Client: The target is an immunoglobulin V-set domain-containing protein from Cyprinoidei: MLTLYPDTEIQKDELIVWMFGEEDNLIAQMTVRSRETFDGADGRFRDRLKLDENTGSLTIRNIKSEHAGHYKLQISSGSRRTKYKKFKVITWFHGKQCE

The starting design is an 85-residue minibinder: VARRRADAQKAFQIALEFLDDMSDDEEALRELLKLVMVLSKQASKFLSSRSRKEFEDALRRFKRGSKGSKASIEKLLKELKKIVK

Predicted structure:
């Protein structure tokens, strides 16, 4: 289980978007009124994602090597400039088994 | 495919709801438009050739005639949501 943190206080007037990969595939989206997670372009995130409604943190359950890569967080506001944060996720489950 | 269509619909709907609460500030709207373009690129990958053409035509009309006003972005999001339905 891996949790990615915005590390900033999320305001009620903000739209939070989590994206994965070079194509910026949408995997989660949140406002004060709505929260949704998505399976990803090929379904690799199906039944694995949880958004924390208080912090905007994204939790990936049962993480596998196909979930390794770059994640982007975008925080949009009607009154403030958009904030971006990037994460690189590396999975090291079975390096010896692949030798 | 039906799951991806429903996901796209939901994503566009959330963007519409957020837009409704936004000010008319050009910088904020320009940033939301960037998100709209990301959503559009994702959705186009699973559309039929006909629906993809409708999608591209809607985007082209928007770019030709619009400076990214709140009303024009709202109209675009509604069109895209209908096409993916």
């Amino acid at each position: 289980m891996l949790t990615l943190y915005p590390d900033t206080e999320i305001q009620k007037d903000e739209l939070i978007v989590w994206m994965f990969g070079e194509e910026d595939n949408l995997i989660a989206q949140m406002t004060v009124r709505s929260r949704e997670t998505f399976d990803g372009a090929d379904g690799r995130f199906r039944d694995r994602l949880k958004l924390d409604e208080n912090t905007g943190s994204l939790t990936i359950r049962n993480i596998k090597s196909e979930h390794a890569g770059h994640y982007k967080l975008q925080i949009s506001s009607g009154s403030r400039r958009t904030k971006y944060k990037k994460f690189k996720v590396i999975t090291w489950f079975h390096g010896k088994q692949c030798e | 495919v039906a799951r991806r269509r429903a996901d796209a619909q939901k994503a566009f709907q959330i963007a519409l709801e957020f837009l409704d609460d936004m000010s008319d500030d050009e910088e904020a709207l320009r940033e939301l438009l960037k998100l709209v373009m990301v959503l559009s690129k994702q959705a186009s990958k699973f559309l039929s050739s006909r629906s993809r053409k409708e999608f591209e035509d809607a985007l082209r009309r928007f770019k030709r005639g619009s400076k990214g006003s709140k009303a024009s972005i709202e109209k675009l999001l509604k069109e895209l949501k209908k096409i993916v339905k």

Where do they meet?

Consultant: The binder's first two helices lie across target strands and loops, where hydrophobic Leu15, Val17, Leu26 and Phe38 mix with charged Glu23, Arg33, Glu36 and Asp39. All structures and outcomes here are computed, not measured. Each round mutates the reference, the best binder so far.

Client: With Ile14 to Lys and Ala28 to Tyr, is the complex more or less stable?

Consultant: Less stable, by prediction, with no reliable pose. In the reference, helix 1's Ile14 rests against target Gln29, Ser34 and Glu36, and helix 2's Ala28 against target Gly78. Added charge or bulk may fit poorly there.

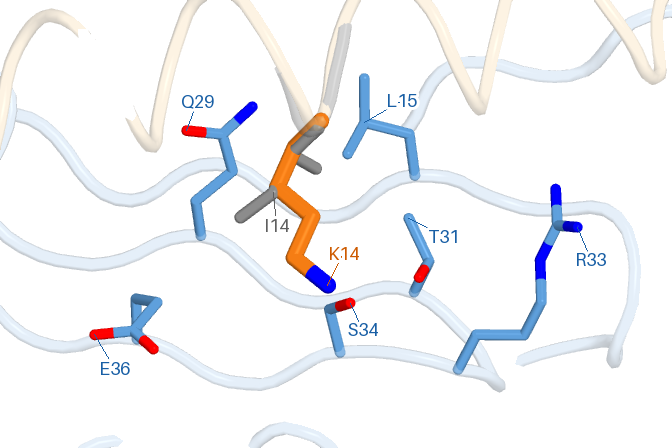
Ile14 to Lys, overlaid on the earlier pose near target Gln29, Ser34 and Glu36, with the old side chain gray, the new orange and target residues blue. Here and below, any dashes link polar atoms that lie close in one sampled model; the text goes by what most predictions agree on, which may be fewer bonds.

Client: Do Glu17 to Met and Phe18 to Leu change the binder's hold?

Consultant: Yes, its predicted hold weakens, and its placement becomes uncertain. On helix 1, Glu17 has a backbone hydrogen bond with target Arg33, while Phe18 covers target Glu14, Leu15, Ser76 and Ser77, a patch leucine may underfill.

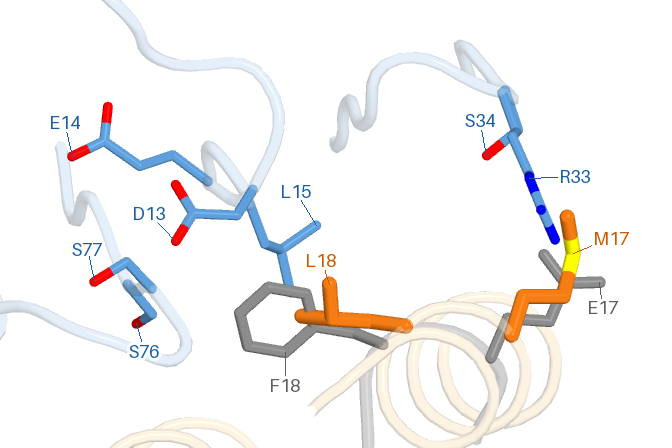
Glu17 to Met and Phe18 to Leu near target Leu15 and Arg33.

Client: Do Phe18 to His and Glu27 to Asp make a stronger or weaker candidate?

Consultant: Neither; it is predicted to be equivalent, so the reference stays. Histidine's ring keeps target Glu14 and Leu15 but loses the serines. Shorter Asp27, on helix 2, loses target Arg81. Those contacts seem dispensable.

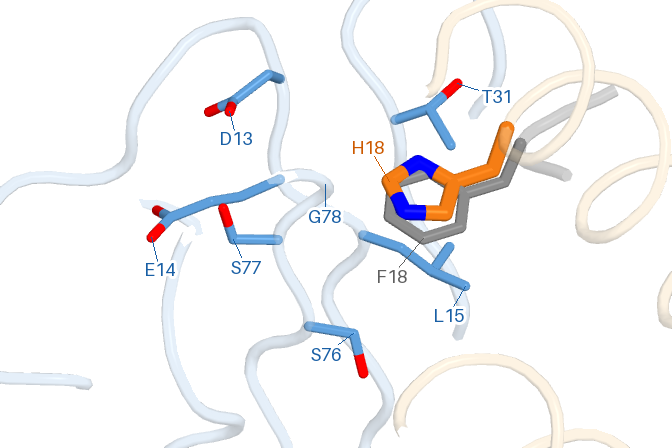
Phe18 to His beside target Glu14 and Leu15.

Client: How stable is the complex with Glu17 to Pro and Glu27 to Leu?

Consultant: Less stable in the prediction, without a dependable pose. Proline may distort helix 1 where it meets target Arg33, and leucine removes an acid beside target Arg81.

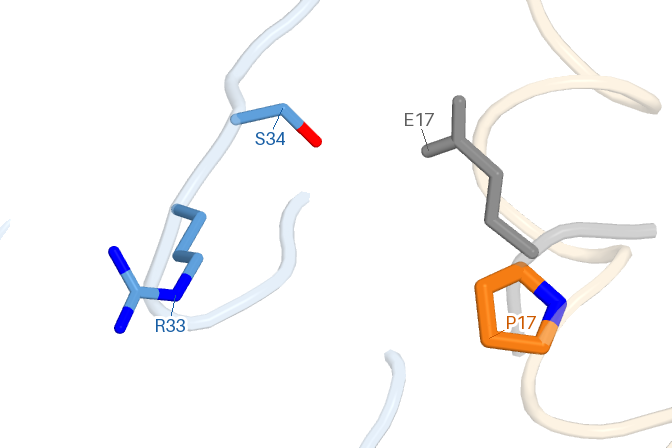
Glu17 to Pro near target Arg33 and Ser34.

Client: Does the hold change with Arg4 to Glu, Ala8 to Met and Val38 to Lys?

Consultant: Yes, it is predicted to hold better, and this becomes the reference. On helix 2, Val38 only grazes target Met19 and Asp24, whereas lysine forms a salt bridge with Asp24, plausibly helping despite nearby target Lys72. Glu4 drops a hydrogen bond to target Ala41's backbone, and Met8 makes no lasting contact.

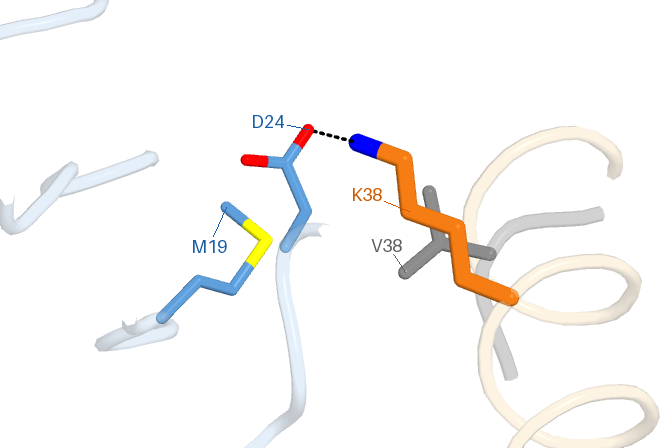
Val38 to Lys beside target Met19 and Asp24.

Client: Stronger or weaker with Arg3 to Tyr, Phe18 to Gln and Lys45 to Phe?

Consultant: Far weaker, predictions suggest, with no settled pose. The binder gives up Phe18's ring and the salt bridges from Arg3 to target Asp39 and Lys45 to target Glu23. Any of these could matter.

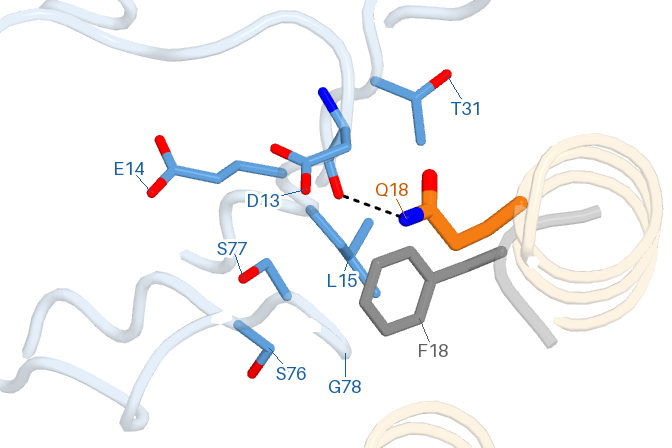
Phe18 to Gln near target Glu14, Leu15 and Ser77.

Client: What happens to stability with Ala11 to Val, Glu31 to Leu and Gln42 to Lys?

Consultant: Predicted stability falls sharply, and no trustworthy pose emerges. Valine may crowd target Phe38, which Ala11 skims. On helix 2, leucine cannot reproduce Glu31's hydrogen bond to target Tyr84, and lysine may disturb Gln42's to target Leu26's backbone.

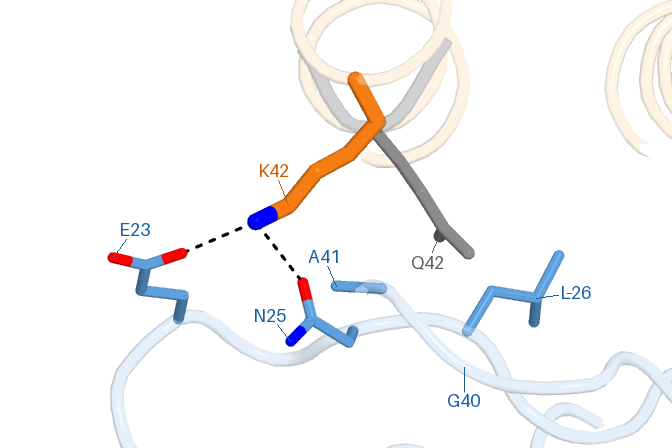
Gln42 to Lys near target Asn25 and Leu26.

Client: Is the hold different with Glu4 to Asp, Glu31 to Arg and Leu39 to Lys?

Consultant: Yes, the modelled hold is far worse and the pose unresolved. Glu4 has no stable contact to lose, but Arg31 reverses the charge beside target Thr82, and Lys39 replaces a hydrophobic partner of target Leu26.

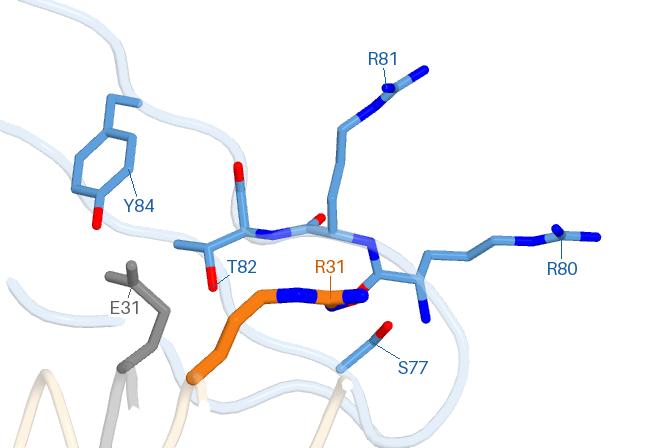
Glu31 to Arg near target Thr82 and Tyr84.

Client: What kind of candidate do Ala15 to Ile and Glu31 to Asp make?

Consultant: A stronger one, by prediction, and the new reference. Asp31 keeps the acid, hydrogen bonding to target Thr82 instead of Tyr84. Ile15, on helix 1, brushes target Leu15 as well as Gln29. Either may help.

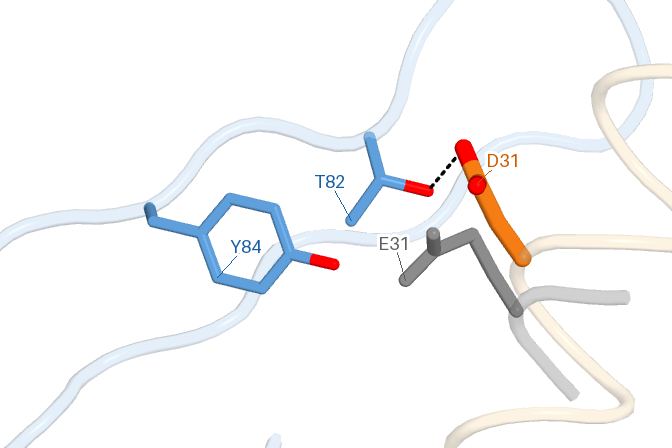
Glu31 to Asp beside target Thr82 and Tyr84.

Client: More or less stable with Lys10 to Ala, Phe18 to Leu and Leu39 to Ile?

Consultant: Much less stable, as computed. Ala10 and Ile39 still touch target Glu36 and Leu26 respectively, but Leu18 keeps only target Leu15 from the ring's patch, a plausible cost.

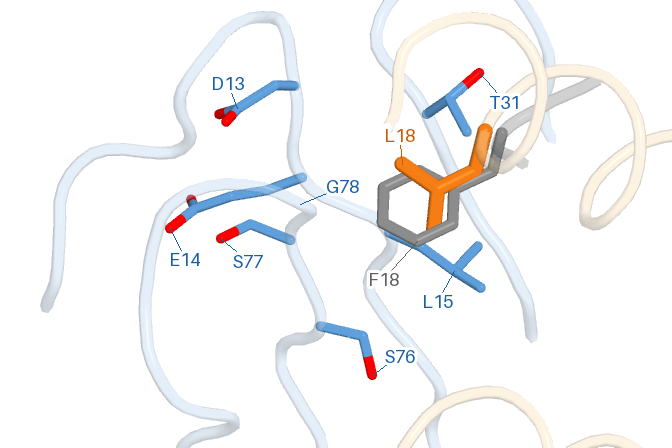
Phe18 to Leu near target Glu14, Leu15 and Ser77.

Client: Do Ser23 to Val, Asp25 to Glu and Leu35 to Tyr alter the hold?

Consultant: Yes, the predicted hold improves, so all three carry forward. On helix 2, Leu35 hardly reaches target Leu15, Val17 and Gln74; tyrosine settles against them and hydrogen bonds to target Gln29. In the binder's loop, Val23 keeps a backbone link to target Gly78 and meets target Ser79, which Glu25 grazes.

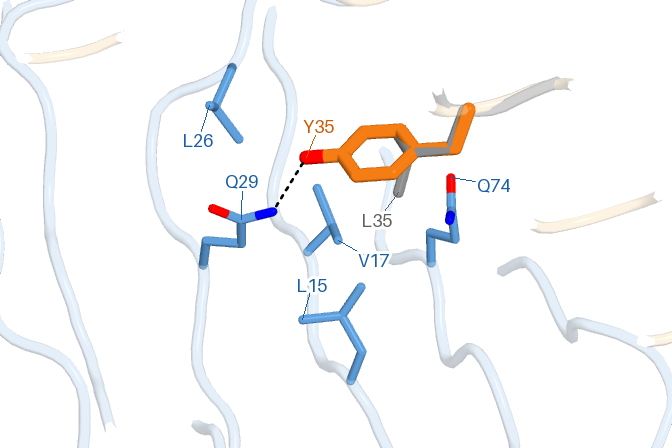
Leu35 to Tyr among target Leu15, Val17, Gln29 and Gln74.

Client: Is a variant with Val1 to Ser and Glu17 to Asp stronger or weaker?

Consultant: Stronger, predictions say, and it becomes the reference. The contacts don't readily explain why: position 1 stays off the target, and Asp17 loses hydrogen bonds with target Arg33 and Ser34.

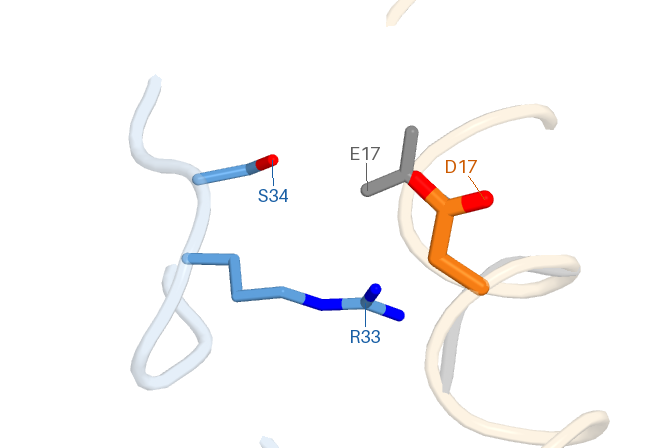
Glu17 to Asp beside target Arg33 and Ser34.

Client: Is the complex more or less stable with Ala28 to Leu and Tyr35 to Leu?

Consultant: Less stable, in the model. Position 28 shifts from target Ser79 to Ser76 and Ser77. Leu35 retains only target Val17, suggesting that tyrosine's reach and hydrogen bond matter.

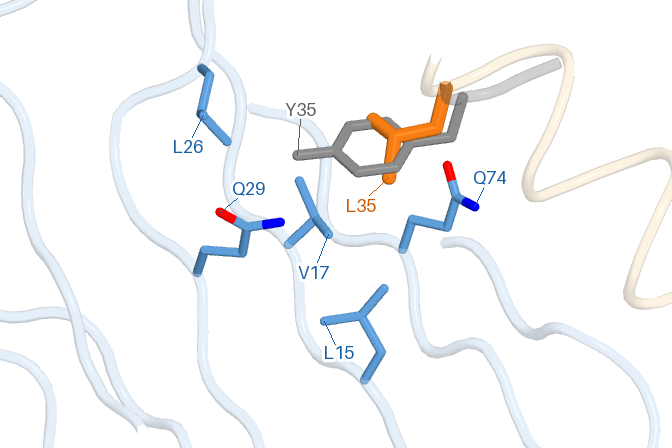
Tyr35 to Leu near target Val17 and Gln29.

Client: Does the binder hold differently with Asp7 to Lys, Lys38 to Tyr and Asp57 to Lys?

Consultant: Yes, better by prediction, making this the reference. On helix 1, Asp7 sits near target Asp39's like charge, whereas Lys7 forms a salt bridge with target Glu36 and hydrogen bonds to target Thr37's backbone. Tyr38 trades the salt bridge for contact with target Met19, Asp24 and Leu26, hydrogen bonding to the latter two's backbone. Position 57, on helix 3, stays off the target.

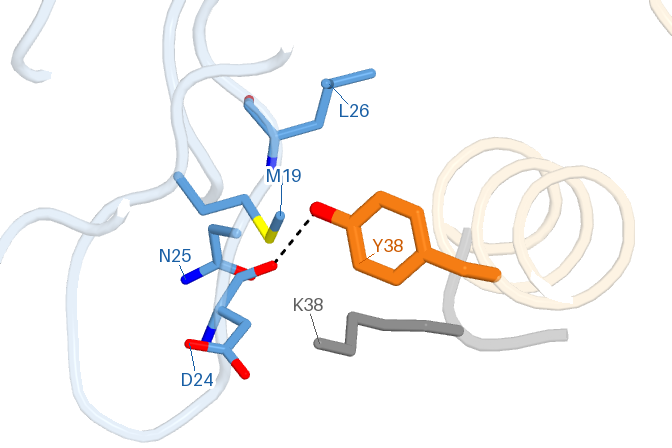
Lys38 to Tyr beside target Met19, Asp24 and Leu26.

Client: On this reference, do Ala28 to Leu and Tyr35 to Leu make a stronger candidate?

Consultant: A weaker one, again as predicted. Position 28 moves from target Gly78 to Ser79 and Arg81. Leu35 touches target Val17 and Leu26 but loses Leu15 and the Gln29 hydrogen bond.

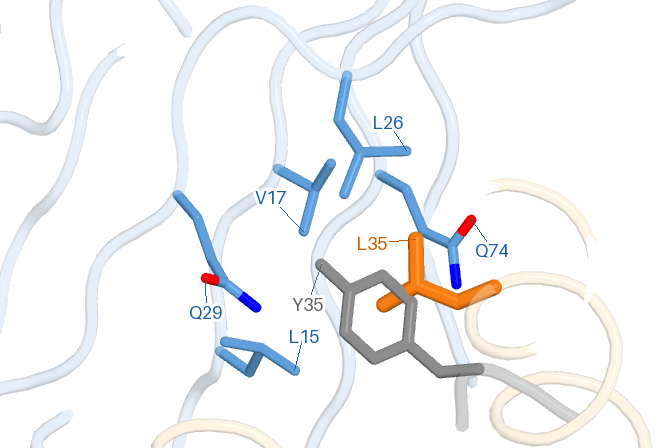
Tyr35 to Leu near target Leu15, Val17, Leu26 and Gln29.

Client: How is stability with Ile14 to Arg, Phe18 to Val and Tyr35 to Lys?

Consultant: Far lower, as computed, with no credible pose. Arginine puts a positive charge near target Arg35, and both rings touching target Leu15 disappear, probably leaving it poorly covered.

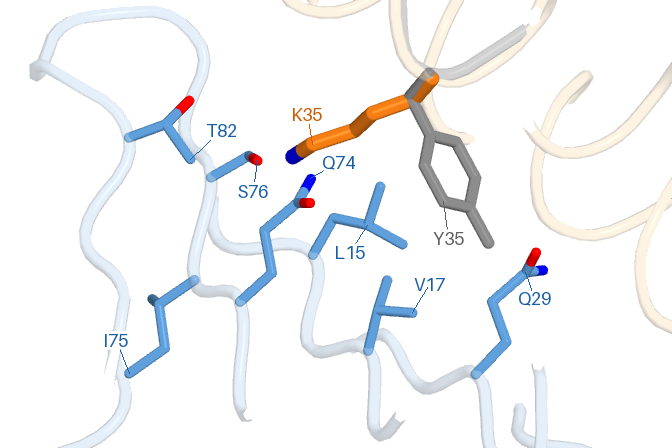
Tyr35 to Lys, overlaid on the earlier pose near target Leu15, Val17 and Gln29.

Client: Any change in hold with Phe18 to Ile and Tyr38 to Ile?

Consultant: Yes, a large predicted loss. Ile18 keeps only target Leu15, and Ile38 only target Met19, without the backbone hydrogen bonds. Isoleucine seems too short to replace these rings.

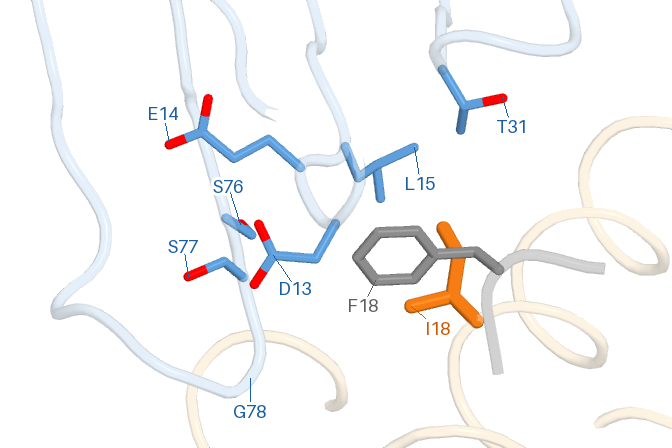
Phe18 to Ile near target Glu14, Leu15 and Thr31.

Client: Stronger or weaker with Tyr38 to Lys and Leu77 to Ile?

Consultant: Weaker, by prediction. Lysine restores the salt bridge to target Asp24 but loses target Met19, Leu26 and the backbone hydrogen bonds. Position 77, on helix 4, never engages the target, so tyrosine's loss is the likelier cause.

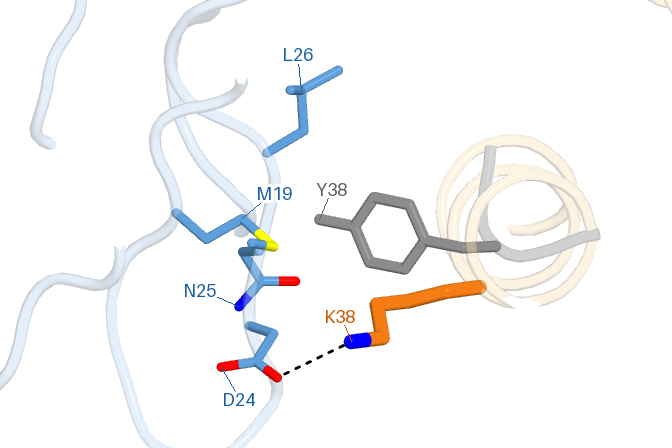
Tyr38 to Lys beside target Met19, Asp24 and Leu26.

Client: Which design is best overall?

Consultant: The reference from round 14, predicted to bind far better than the start, with a confidently modelled interface: SARERAKMQKAFQIILDFLDDMVDEEEALRDLLKYVMYLSKQASKFLSSRSRKEFEKALRRFKRGSKGSKASIEKLLKELKKIVK

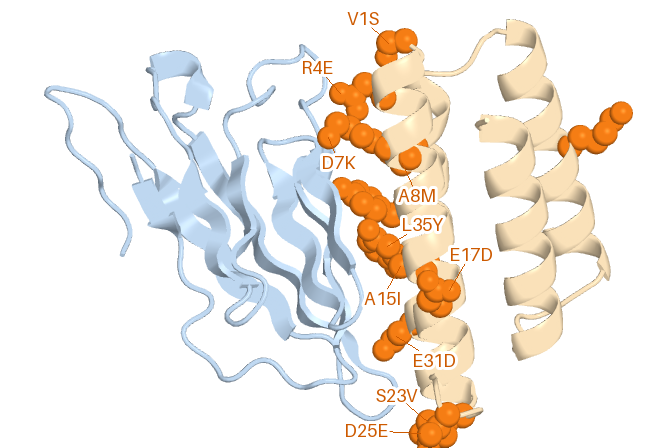
The final complex, with the target pale blue, the binder pale orange and side chains differing from the start as orange spheres.

Client: What does this target want from a binder?

Consultant: The predictions favor three aromatic anchors: Phe18 over target Glu14 and Leu15, Tyr35 against target Leu15, Val17 and Gln29, and Tyr38 against target Met19, Asp24 and Leu26. The tyrosines supply both broad contact and hydrogen bonds, and histidine seems tolerated at 18.

Around them, predictions favor complementary charges: binder Arg3 by target Asp39 and Asp47, Lys7 by target Glu36, and Asp21 by target Arg33. They also favor keeping the binder's 17 and 31 acidic, 14 and 39 hydrophobic, and 28 small, and retaining Gln42 for target Leu26's backbone.

They disfavor replacing the anchors with non-aromatic side chains, positive charges at 14, 31 or 39, and proline at 17. Because the mutations come in groups, each single-position preference remains an inference.